Biochemist: The surface the binder covers is a patch on a BolA-like protein, where a helix runs through a short loop into a strand.

The target sequence is: MATETISAAQPVEHAIKAKLTALLMPSELTITNDSWQHRHHAPMRAQGGGSGETHFTVKVISEAFHGKSSMQRHRMIYAALSDEFQNGLHALSLHTKTPQESQKASDAQSS

The starting nanobody, numbered sequentially along its chain, is: ELQLVESGGGLVQAGGSLTVSCAASGFTFSGSTSGWSRQAPGKERELVAAISSGGSTYYADTVKGRFTISRDNAKNTLYLQMNSLKPEDTAMYYCAKARYSGSTYTRYWGQGTQVTVSG

Predicted complex (target, then binder):
Amino acid sequence: MATETISAAQPVEHAIKAKLTALLMPSELTITNDSWQHRHHAPMRAQGGGSGETHFTVKVISEAFHGKSSMQRHRMIYAALSDEFQNGLHALSLHTKTPQESQKASDAQSS
Amino acid sequence: ELQLVESGGGLVQAGGSLTVSCAASGFTFSGSTSGWSRQAPGKERELVAAISSGGSTYYADTVKGRFTISRDNAKNTLYLQMNSLKPEDTAMYYCAKARYSGSTYTRYWGQGTQVTVSG
Repeated sequence: MATETISAAQPVEHAIKAKLTALLMPSELTITNDSWQHRHHAPMRAQGGGSGETHFTVKVISEAFHGKSSMQRHRMIYAALSDEFQNGLHALSLHTKTPQESQKASDAQSS
Repeated sequence: ELQLVESGGGLVQAGGSLTVSCAASGFTFSGSTSGWSRQAPGKERELVAAISSGGSTYYADTVKGRFTISRDNAKNTLYLQMNSLKPEDTAMYYCAKARYSGSTYTRYWGQGTQVTVSG
């Protein structure tokens, strides 16, 4: 059966949403397509750039990050998205926190 | 009204097996990612297993090889088969469903079912 309903306009973004949701079951997941800011001087990359979905910012808050360093968190996300990196994804800007870490950041700004 | 109702928890001996299940009403498991988390007294909630809409599965290292998540779309029911249970698996087990709709992410929890492993 189909692995996902056809929602073909943004296949890389869709895959990121689905895979990170399954990997992390986050309390918060925000995915921003930054590819428009990075359209740049690679005119012969059209056939290699795929859908034009090359850069994303991901903010993710998850209990699954408890006990893991930032490097470990980034590694697990990059591993989960290896197919997407082969299919035109160029860069992720990752902001990874546990809910407890997110609460500490909020408290620090309030003080 | 969206509801997730877990069942199948209970007392089980170390080394034993148990299946917990989660019935959904008001939505389907087939269209989104769902999973199981657990929380032992005094500990933070831990993601145990998840299954994507396409059937890909993920497991925490602490349960890999012992637990199996599955989904029966005809019954709209999510399962967690737990084998080789250990006292440290004792926890309240929560069913969860999550989805991204456009730019909006939502996550829903059930009320939980208690699993107690004697050892």

How do they meet?

Structural biologist: Binder Thr33, Leu47, Ala50 and Ala98 gather around Met25 in the target's loop. From CDR3, Tyr100, Tyr105 and Arg107 hydrogen-bond to the target's backbone, and Arg107 also pairs with target Glu63. All the structures and effects we discuss are model predictions, untested by experiment. Each design is compared with its parent, the best one so far.

Biochemist: Would S52T with Y58N make the nanobody a stronger or a weaker candidate?

Structural biologist: Stronger, by prediction, and it becomes the parent. In CDR2, Tyr58 only grazes target Ala22 and Leu23, whereas Asn58 rests against both and hydrogen-bonds to their backbone. Binder Thr52, like the serine, makes only light contact. A short amide plausibly suits this helix end, though the two substitutions are not separated.

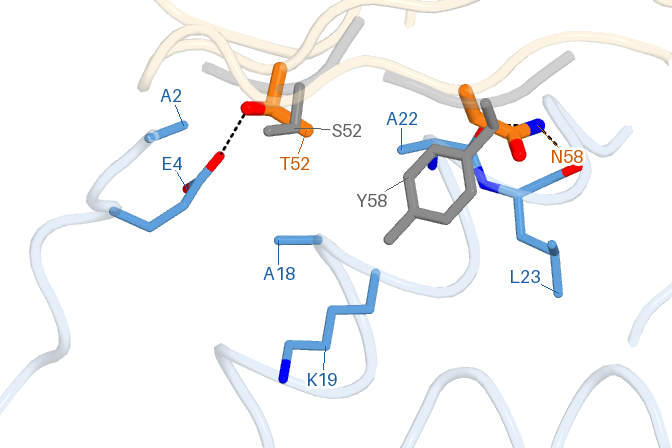
Y58N and S52T near target Ala18, Ala22 and Leu23, with old side chains gray, new ones orange and target residues blue. Each close-up shows one of several predicted models, with close polar atoms joined by dashes; the description keeps to bonds found in a majority of the models.

Biochemist: True or false: S103I with R107W changes binding very little.

Structural biologist: False; predicted binding deteriorates sharply. Binder Ser103, in CDR3, has no steady contact, but Arg107 lies along target Met25, Pro26 and Ser27, bonds to the Met25 backbone and forms the Glu63 salt bridge. Tryptophan lacks that charge, a possible cause, although the variant cannot be placed reliably.

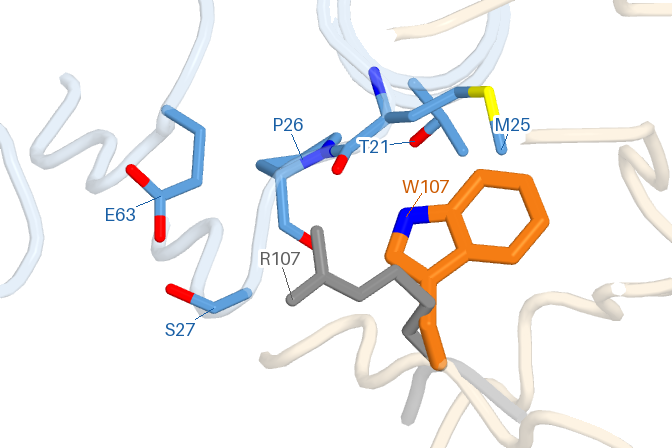
R107W beside target Met25, Pro26, Ser27 and Glu63.

Biochemist: Does R107A alone improve binding, or is it a liability?

Structural biologist: It's a predicted liability. Alanine just brushes target Pro26, giving up the salt bridge and the backbone hydrogen bond. With the substitution isolated, we can infer that arginine's reach and positive charge are useful here.

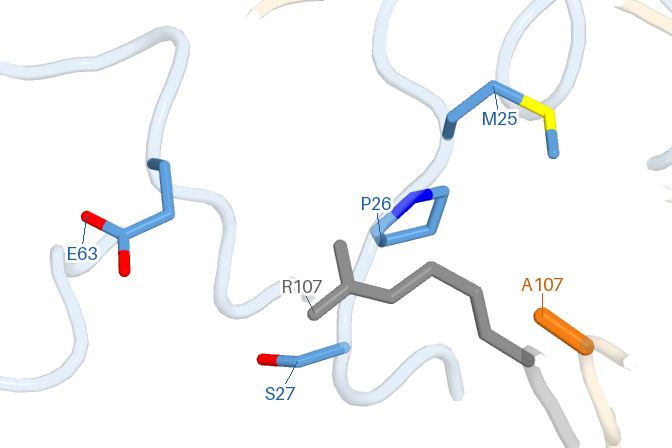
R107A beside target Met25, Pro26, Ser27 and Glu63.

Biochemist: Is G55Y with N58R a stronger or a weaker candidate?

Structural biologist: Weaker, the model suggests. Position 55, in CDR2, makes no lasting contact either way. Arg58 leans on target Leu23 but lacks asparagine's hydrogen bonds to the target backbone, which may explain the decline.

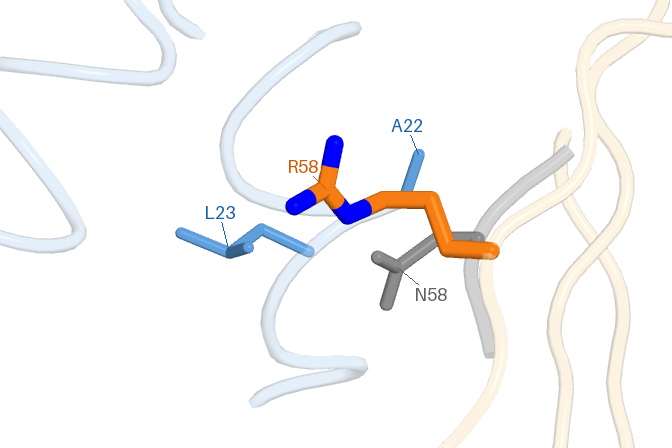
N58R beside target Ala22 and Leu23.

Biochemist: True or false: T33G with R107Y makes little difference.

Structural biologist: False; modelled binding falls steeply. In the parent, Thr33 of CDR1 sits against target Thr21 and Ala22. Glycine has no side chain to offer them, and tyrosine cannot replace the salt bridge at 107. That is chemical inference, since the variant's position on the target is uncertain.

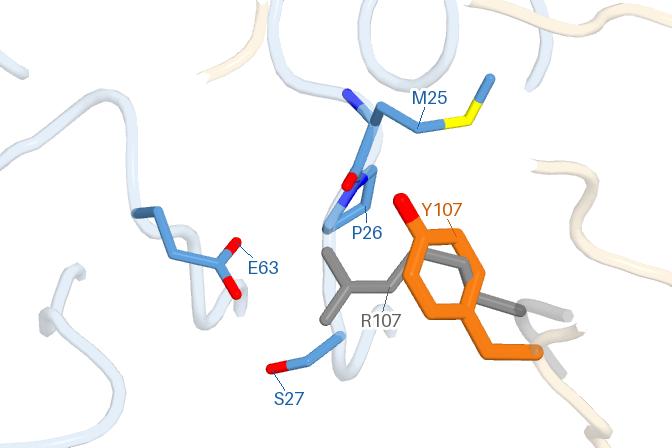
R107Y laid onto the parent's pose, beside target Met25, Pro26, Ser27 and Glu63.

Biochemist: Does G54D with N58D improve binding, or is it a liability?

Structural biologist: A liability, as computed, and no dependable pose emerges. Gly54, in CDR2, has no steady contact to lose. Aspartate at 58 matches asparagine in size, but its charged side chain cannot donate hydrogen bonds, so it may suit the carbonyls at the target's helix end poorly.

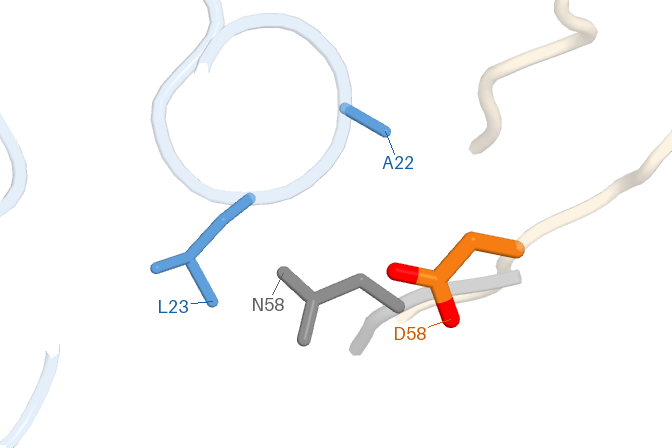
N58D beside target Ala22 and Leu23.

Biochemist: Would G55F be a stronger or a weaker candidate?

Structural biologist: Neither; it is predicted to be about equivalent, and the parent stays. Neither glycine nor phenylalanine holds a contact with the target, so there seems to be room for a ring but little for it to do. Elsewhere, framework Glu44 gains a hydrogen bond to target His66, without evident benefit.

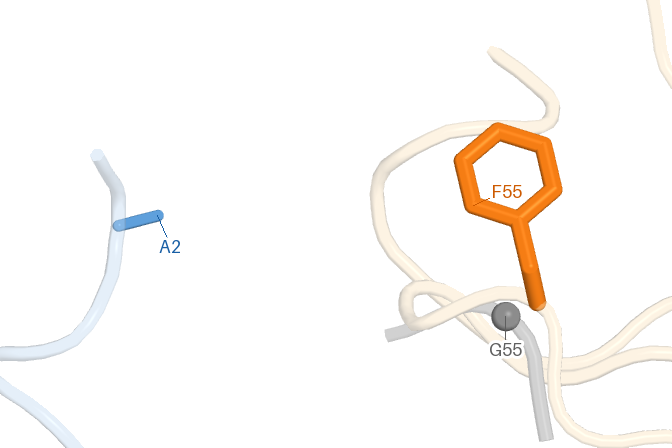
G55F with target Ala2.

Biochemist: True or false: T33P with R107Q leaves binding much as it is.

Structural biologist: False; binding is expected to be far poorer. The new contacts cannot be read with confidence. Glutamine can hydrogen-bond but has no charge to match target Glu63, while proline could distort CDR1 where threonine meets the helix. Either or both may be responsible.

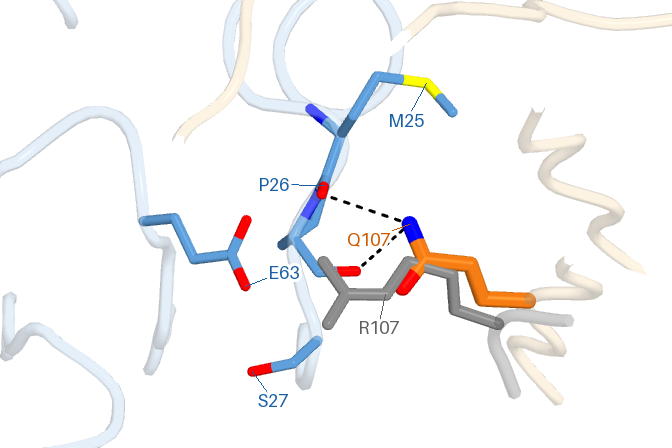
R107Q beside target Met25, Pro26, Ser27 and Glu63.

Biochemist: Is G35E with S103T an improvement or a liability?

Structural biologist: A serious liability in the model, with no settled pose. Gly35, in CDR1, just reaches target Met25, whereas binder Ser103 has no regular partner. I suspect the difficulty is a long, charged glutamate beside that hydrophobic methionine, but the pair doesn't isolate it.

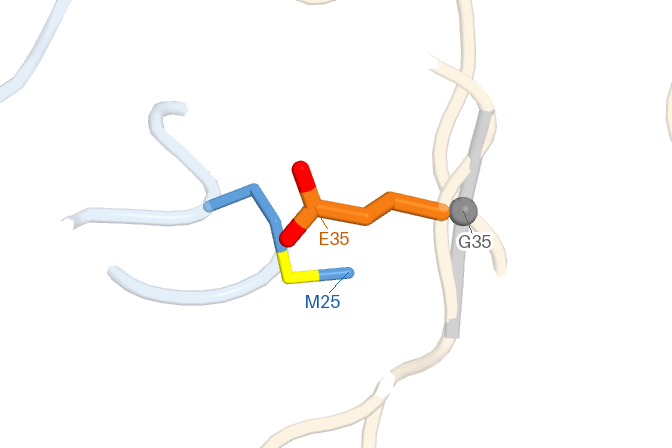
G35E laid onto the parent's pose, beside target Met25.

Biochemist: Would N58V with R107S be stronger or weaker?

Structural biologist: Much weaker, by prediction. Valine's side chain cannot make asparagine's hydrogen bonds to the target helix, and serine is too short and neutral to stand in for arginine. Two polar anchors are presumably lost together, though the modelled complex is too uncertain to show it.

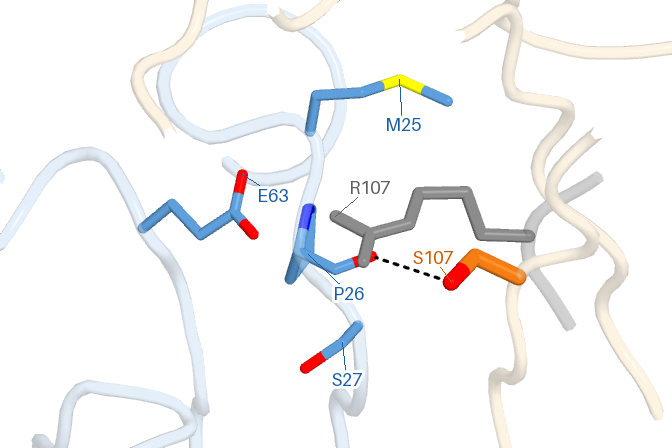
R107S beside target Met25, Pro26, Ser27 and Glu63.

Biochemist: True or false: S32D with T106R changes binding very little.

Structural biologist: False; predicted binding improves, and both join S52T and Y58N in the parent. Neither position 32 in CDR1 nor 106 in CDR3 contacts the target steadily, before or after. Binder Tyr100 gains contact with target Leu29, while Asn58 loses its hydrogen bond to target Leu23. These contacts don't clearly explain the gain.

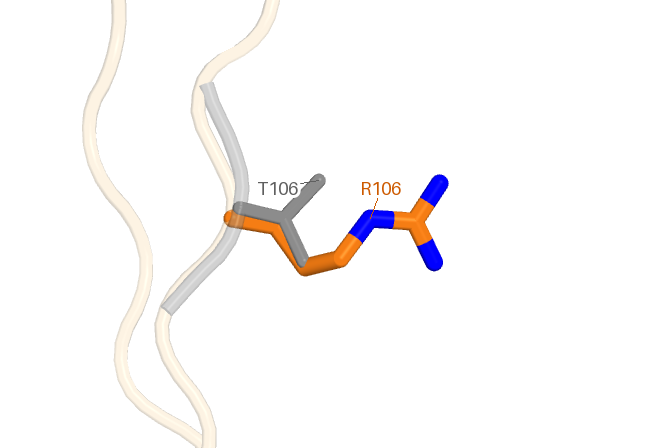
T106R, with no target residue close enough to be drawn.

Biochemist: Does N58W with A96V improve binding, or is it a liability?

Structural biologist: It's a large predicted liability. Trp58 lies against target Leu23, giving up asparagine's packing and backbone hydrogen bond at Ala22. In CDR3, Val96 touches target Met25 as alanine does, and Tyr100 loses target Leu29. The missing amide fits the other results at 58, but crowding by valine could also contribute.

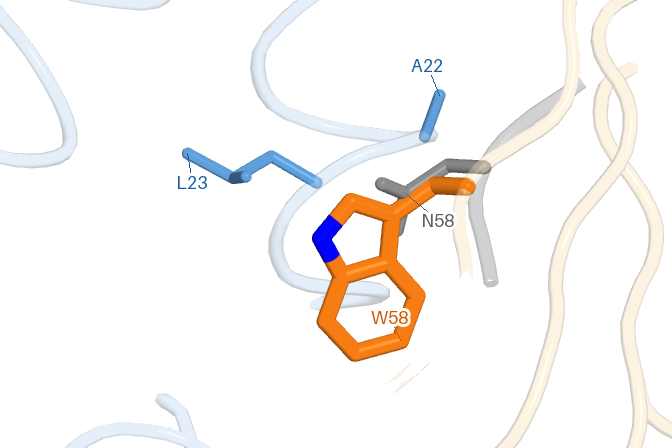
N58W beside target Ala22 and Leu23.

Biochemist: Is T33I with R107T a stronger or a weaker candidate?

Structural biologist: Far weaker, according to the model, which gives no trustworthy placement. Isoleucine keeps the branching of binder Thr33 but drops its hydroxyl, and threonine at 107 cannot form a salt bridge with target Glu63. Since losing arginine already costs something alone, isoleucine's share is unclear.

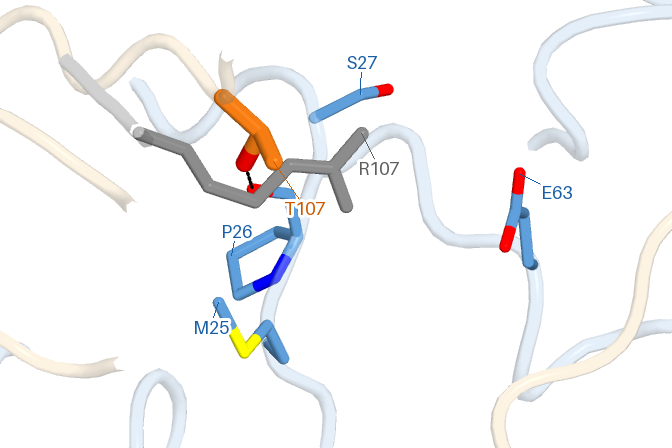
R107T beside target Met25, Pro26, Ser27 and Glu63.

Biochemist: True or false: G35I with A50V hardly affects binding.

Structural biologist: False; computed binding deteriorates greatly. In the parent, Gly35 skims target Met25 and Ala50, in CDR2, rests on target Ala22. Both substitutions add branched bulk where small residues may let the two proteins approach closely. Without a reliable pose, crowding remains a guess.

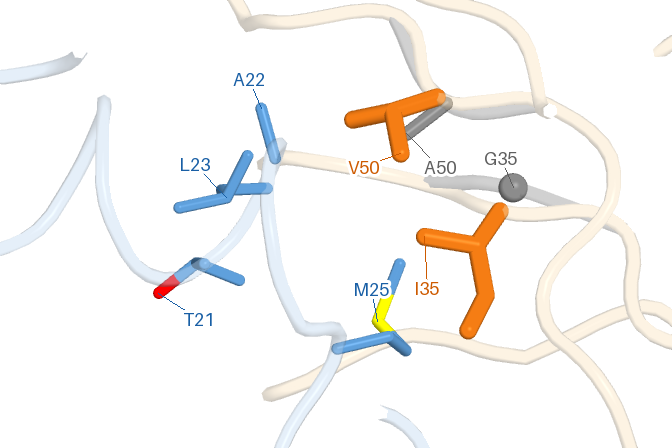
A50V and G35I laid onto the parent's pose, near target Thr21, Ala22, Leu23 and Met25.

Biochemist: Does G35L with Y105F help binding or hinder it?

Structural biologist: It is predicted to hinder it badly, and the variant's contacts are unresolved. Binder Tyr105 lies along target Pro26 through Leu29 and hydrogen-bonds to the Pro26 backbone; phenylalanine keeps the ring without the hydroxyl. Leucine again enlarges position 35. Every design that does so fares poorly, though always with a second substitution.

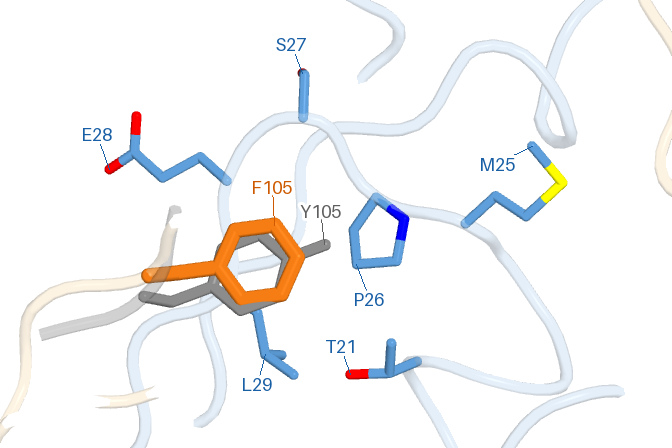
Y105F near target Thr21 and Met25 through Leu29.

Biochemist: Would T33L with S34M be stronger or weaker?

Structural biologist: Much weaker, as modelled. Leu33 keeps threonine's contacts with target Thr21 and Ala22 and adds Met25, which its CDR1 neighbour at 34 only grazes either way. But binder Ala50 and Asn58 lose their packing against target Ala22, and Tyr100 its hydrogen bond to target Lys17. Framework contacts appear, including a salt bridge from Asp61 to target Lys68. The extra bulk may tilt the nanobody away from the helix.

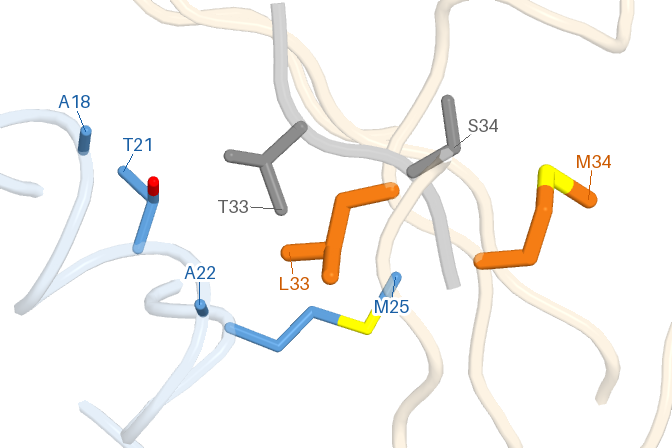
T33L and S34M near target Ala18, Thr21, Ala22 and Met25.

Biochemist: True or false: T33V with R107A changes binding very little.

Structural biologist: False; predicted binding drops a long way. Valine meets target Thr21 and Ala22 as threonine does, while Ala107 retains only a faint touch on target Pro26. The decline is larger than for R107A alone, hinting that threonine's hydroxyl matters, but the parents differ, so the comparison is imperfect.

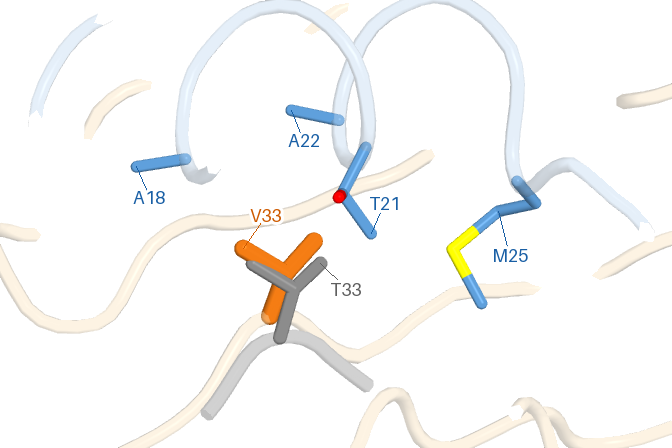
T33V near target Ala18, Thr21, Ala22 and Met25.

Biochemist: Does Y105M improve binding, or is it a liability?

Structural biologist: It's a liability, by prediction. Methionine still touches target Pro26 and Leu29, and its backbone hydrogen-bonds to that of Leu29. However, tyrosine's bond to Pro26 and its contacts with target Ser27 and Glu28 disappear. A broad ring with a polar tip appears to cover this strand better than a flexible chain.

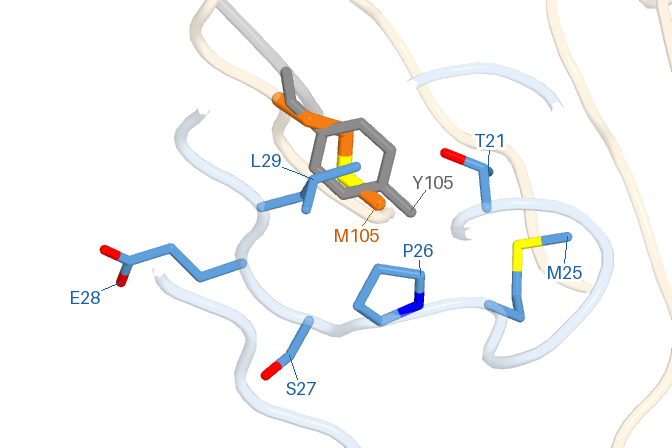
Y105M near target Thr21 and Met25 through Leu29.

Biochemist: Would A98M be a stronger or a weaker candidate?

Structural biologist: Much stronger, the model predicts, and it is kept. Ala98, in CDR3, scarcely reaches target Thr21 and Met25, whereas methionine nestles against both and Pro26, probably filling a gap. Around it, binder Asp32 gains a salt bridge with target Lys17, Thr33 a hydrogen bond to target Thr21, and Thr104 contact with target Glu28. In exchange, Thr33 leaves target Ala22 and Tyr100 lets go of Lys17.

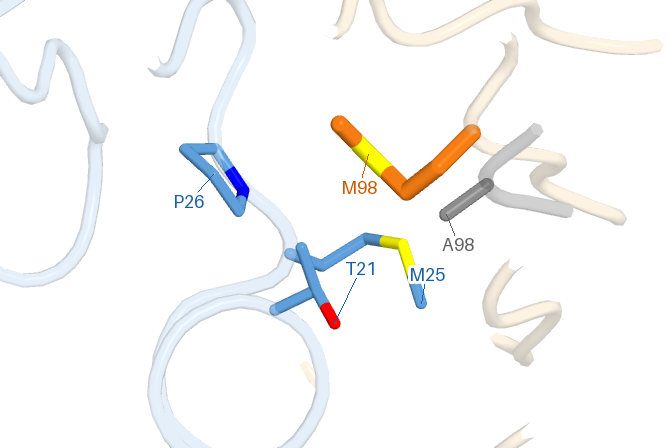
A98M beside target Thr21, Met25 and Pro26.

Biochemist: Which design is best overall?

Structural biologist: The one carrying S32D, S52T, Y58N, A98M and T106R. It is predicted to bind far better than the start, with a confidently modelled interface in which Arg106 also forms a salt bridge with target Glu28.

Its sequence is: ELQLVESGGGLVQAGGSLTVSCAASGFTFSGDTSGWSRQAPGKERELVAAITSGGSTNYADTVKGRFTISRDNAKNTLYLQMNSLKPEDTAMYYCAKMRYSGSTYRRYWGQGTQVTVSG

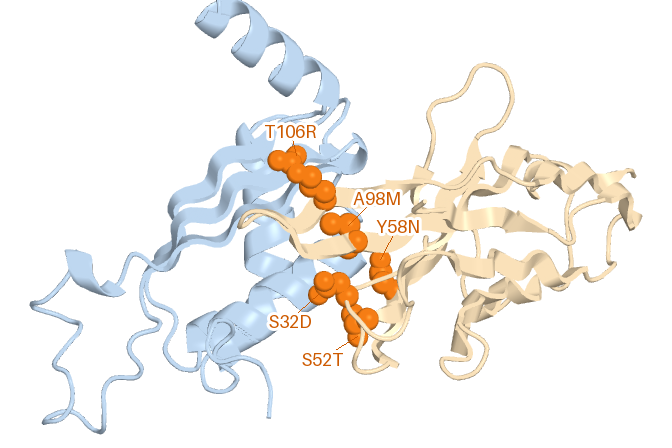
The whole final complex, with the target pale blue, the binder pale orange and side chains that differ from the start as orange spheres.

Biochemist: So what does this target want from a binder?

Structural biologist: The predictions favor hydrophobic cover for target Met25, supplied by binder Leu47, Ala96 and a long, flexible methionine at 98. Beside that, they favor arginine at 107, reaching both the loop backbone and target Glu63, and tyrosine at 105 along the strand. Single substitutions support the choices at 98, 105 and 107.

With less certainty, because the evidence comes from pairs, they favor asparagine at 58 and threonine at 33 against the helix, plus an acid at 32 and a base at 106 opposite target Lys17 and Glu28. They argue against replacing Arg107, giving up the amide at 58, or adding bulk around binder positions 33, 35 and 50, while a ring at 55 offers no expected gain.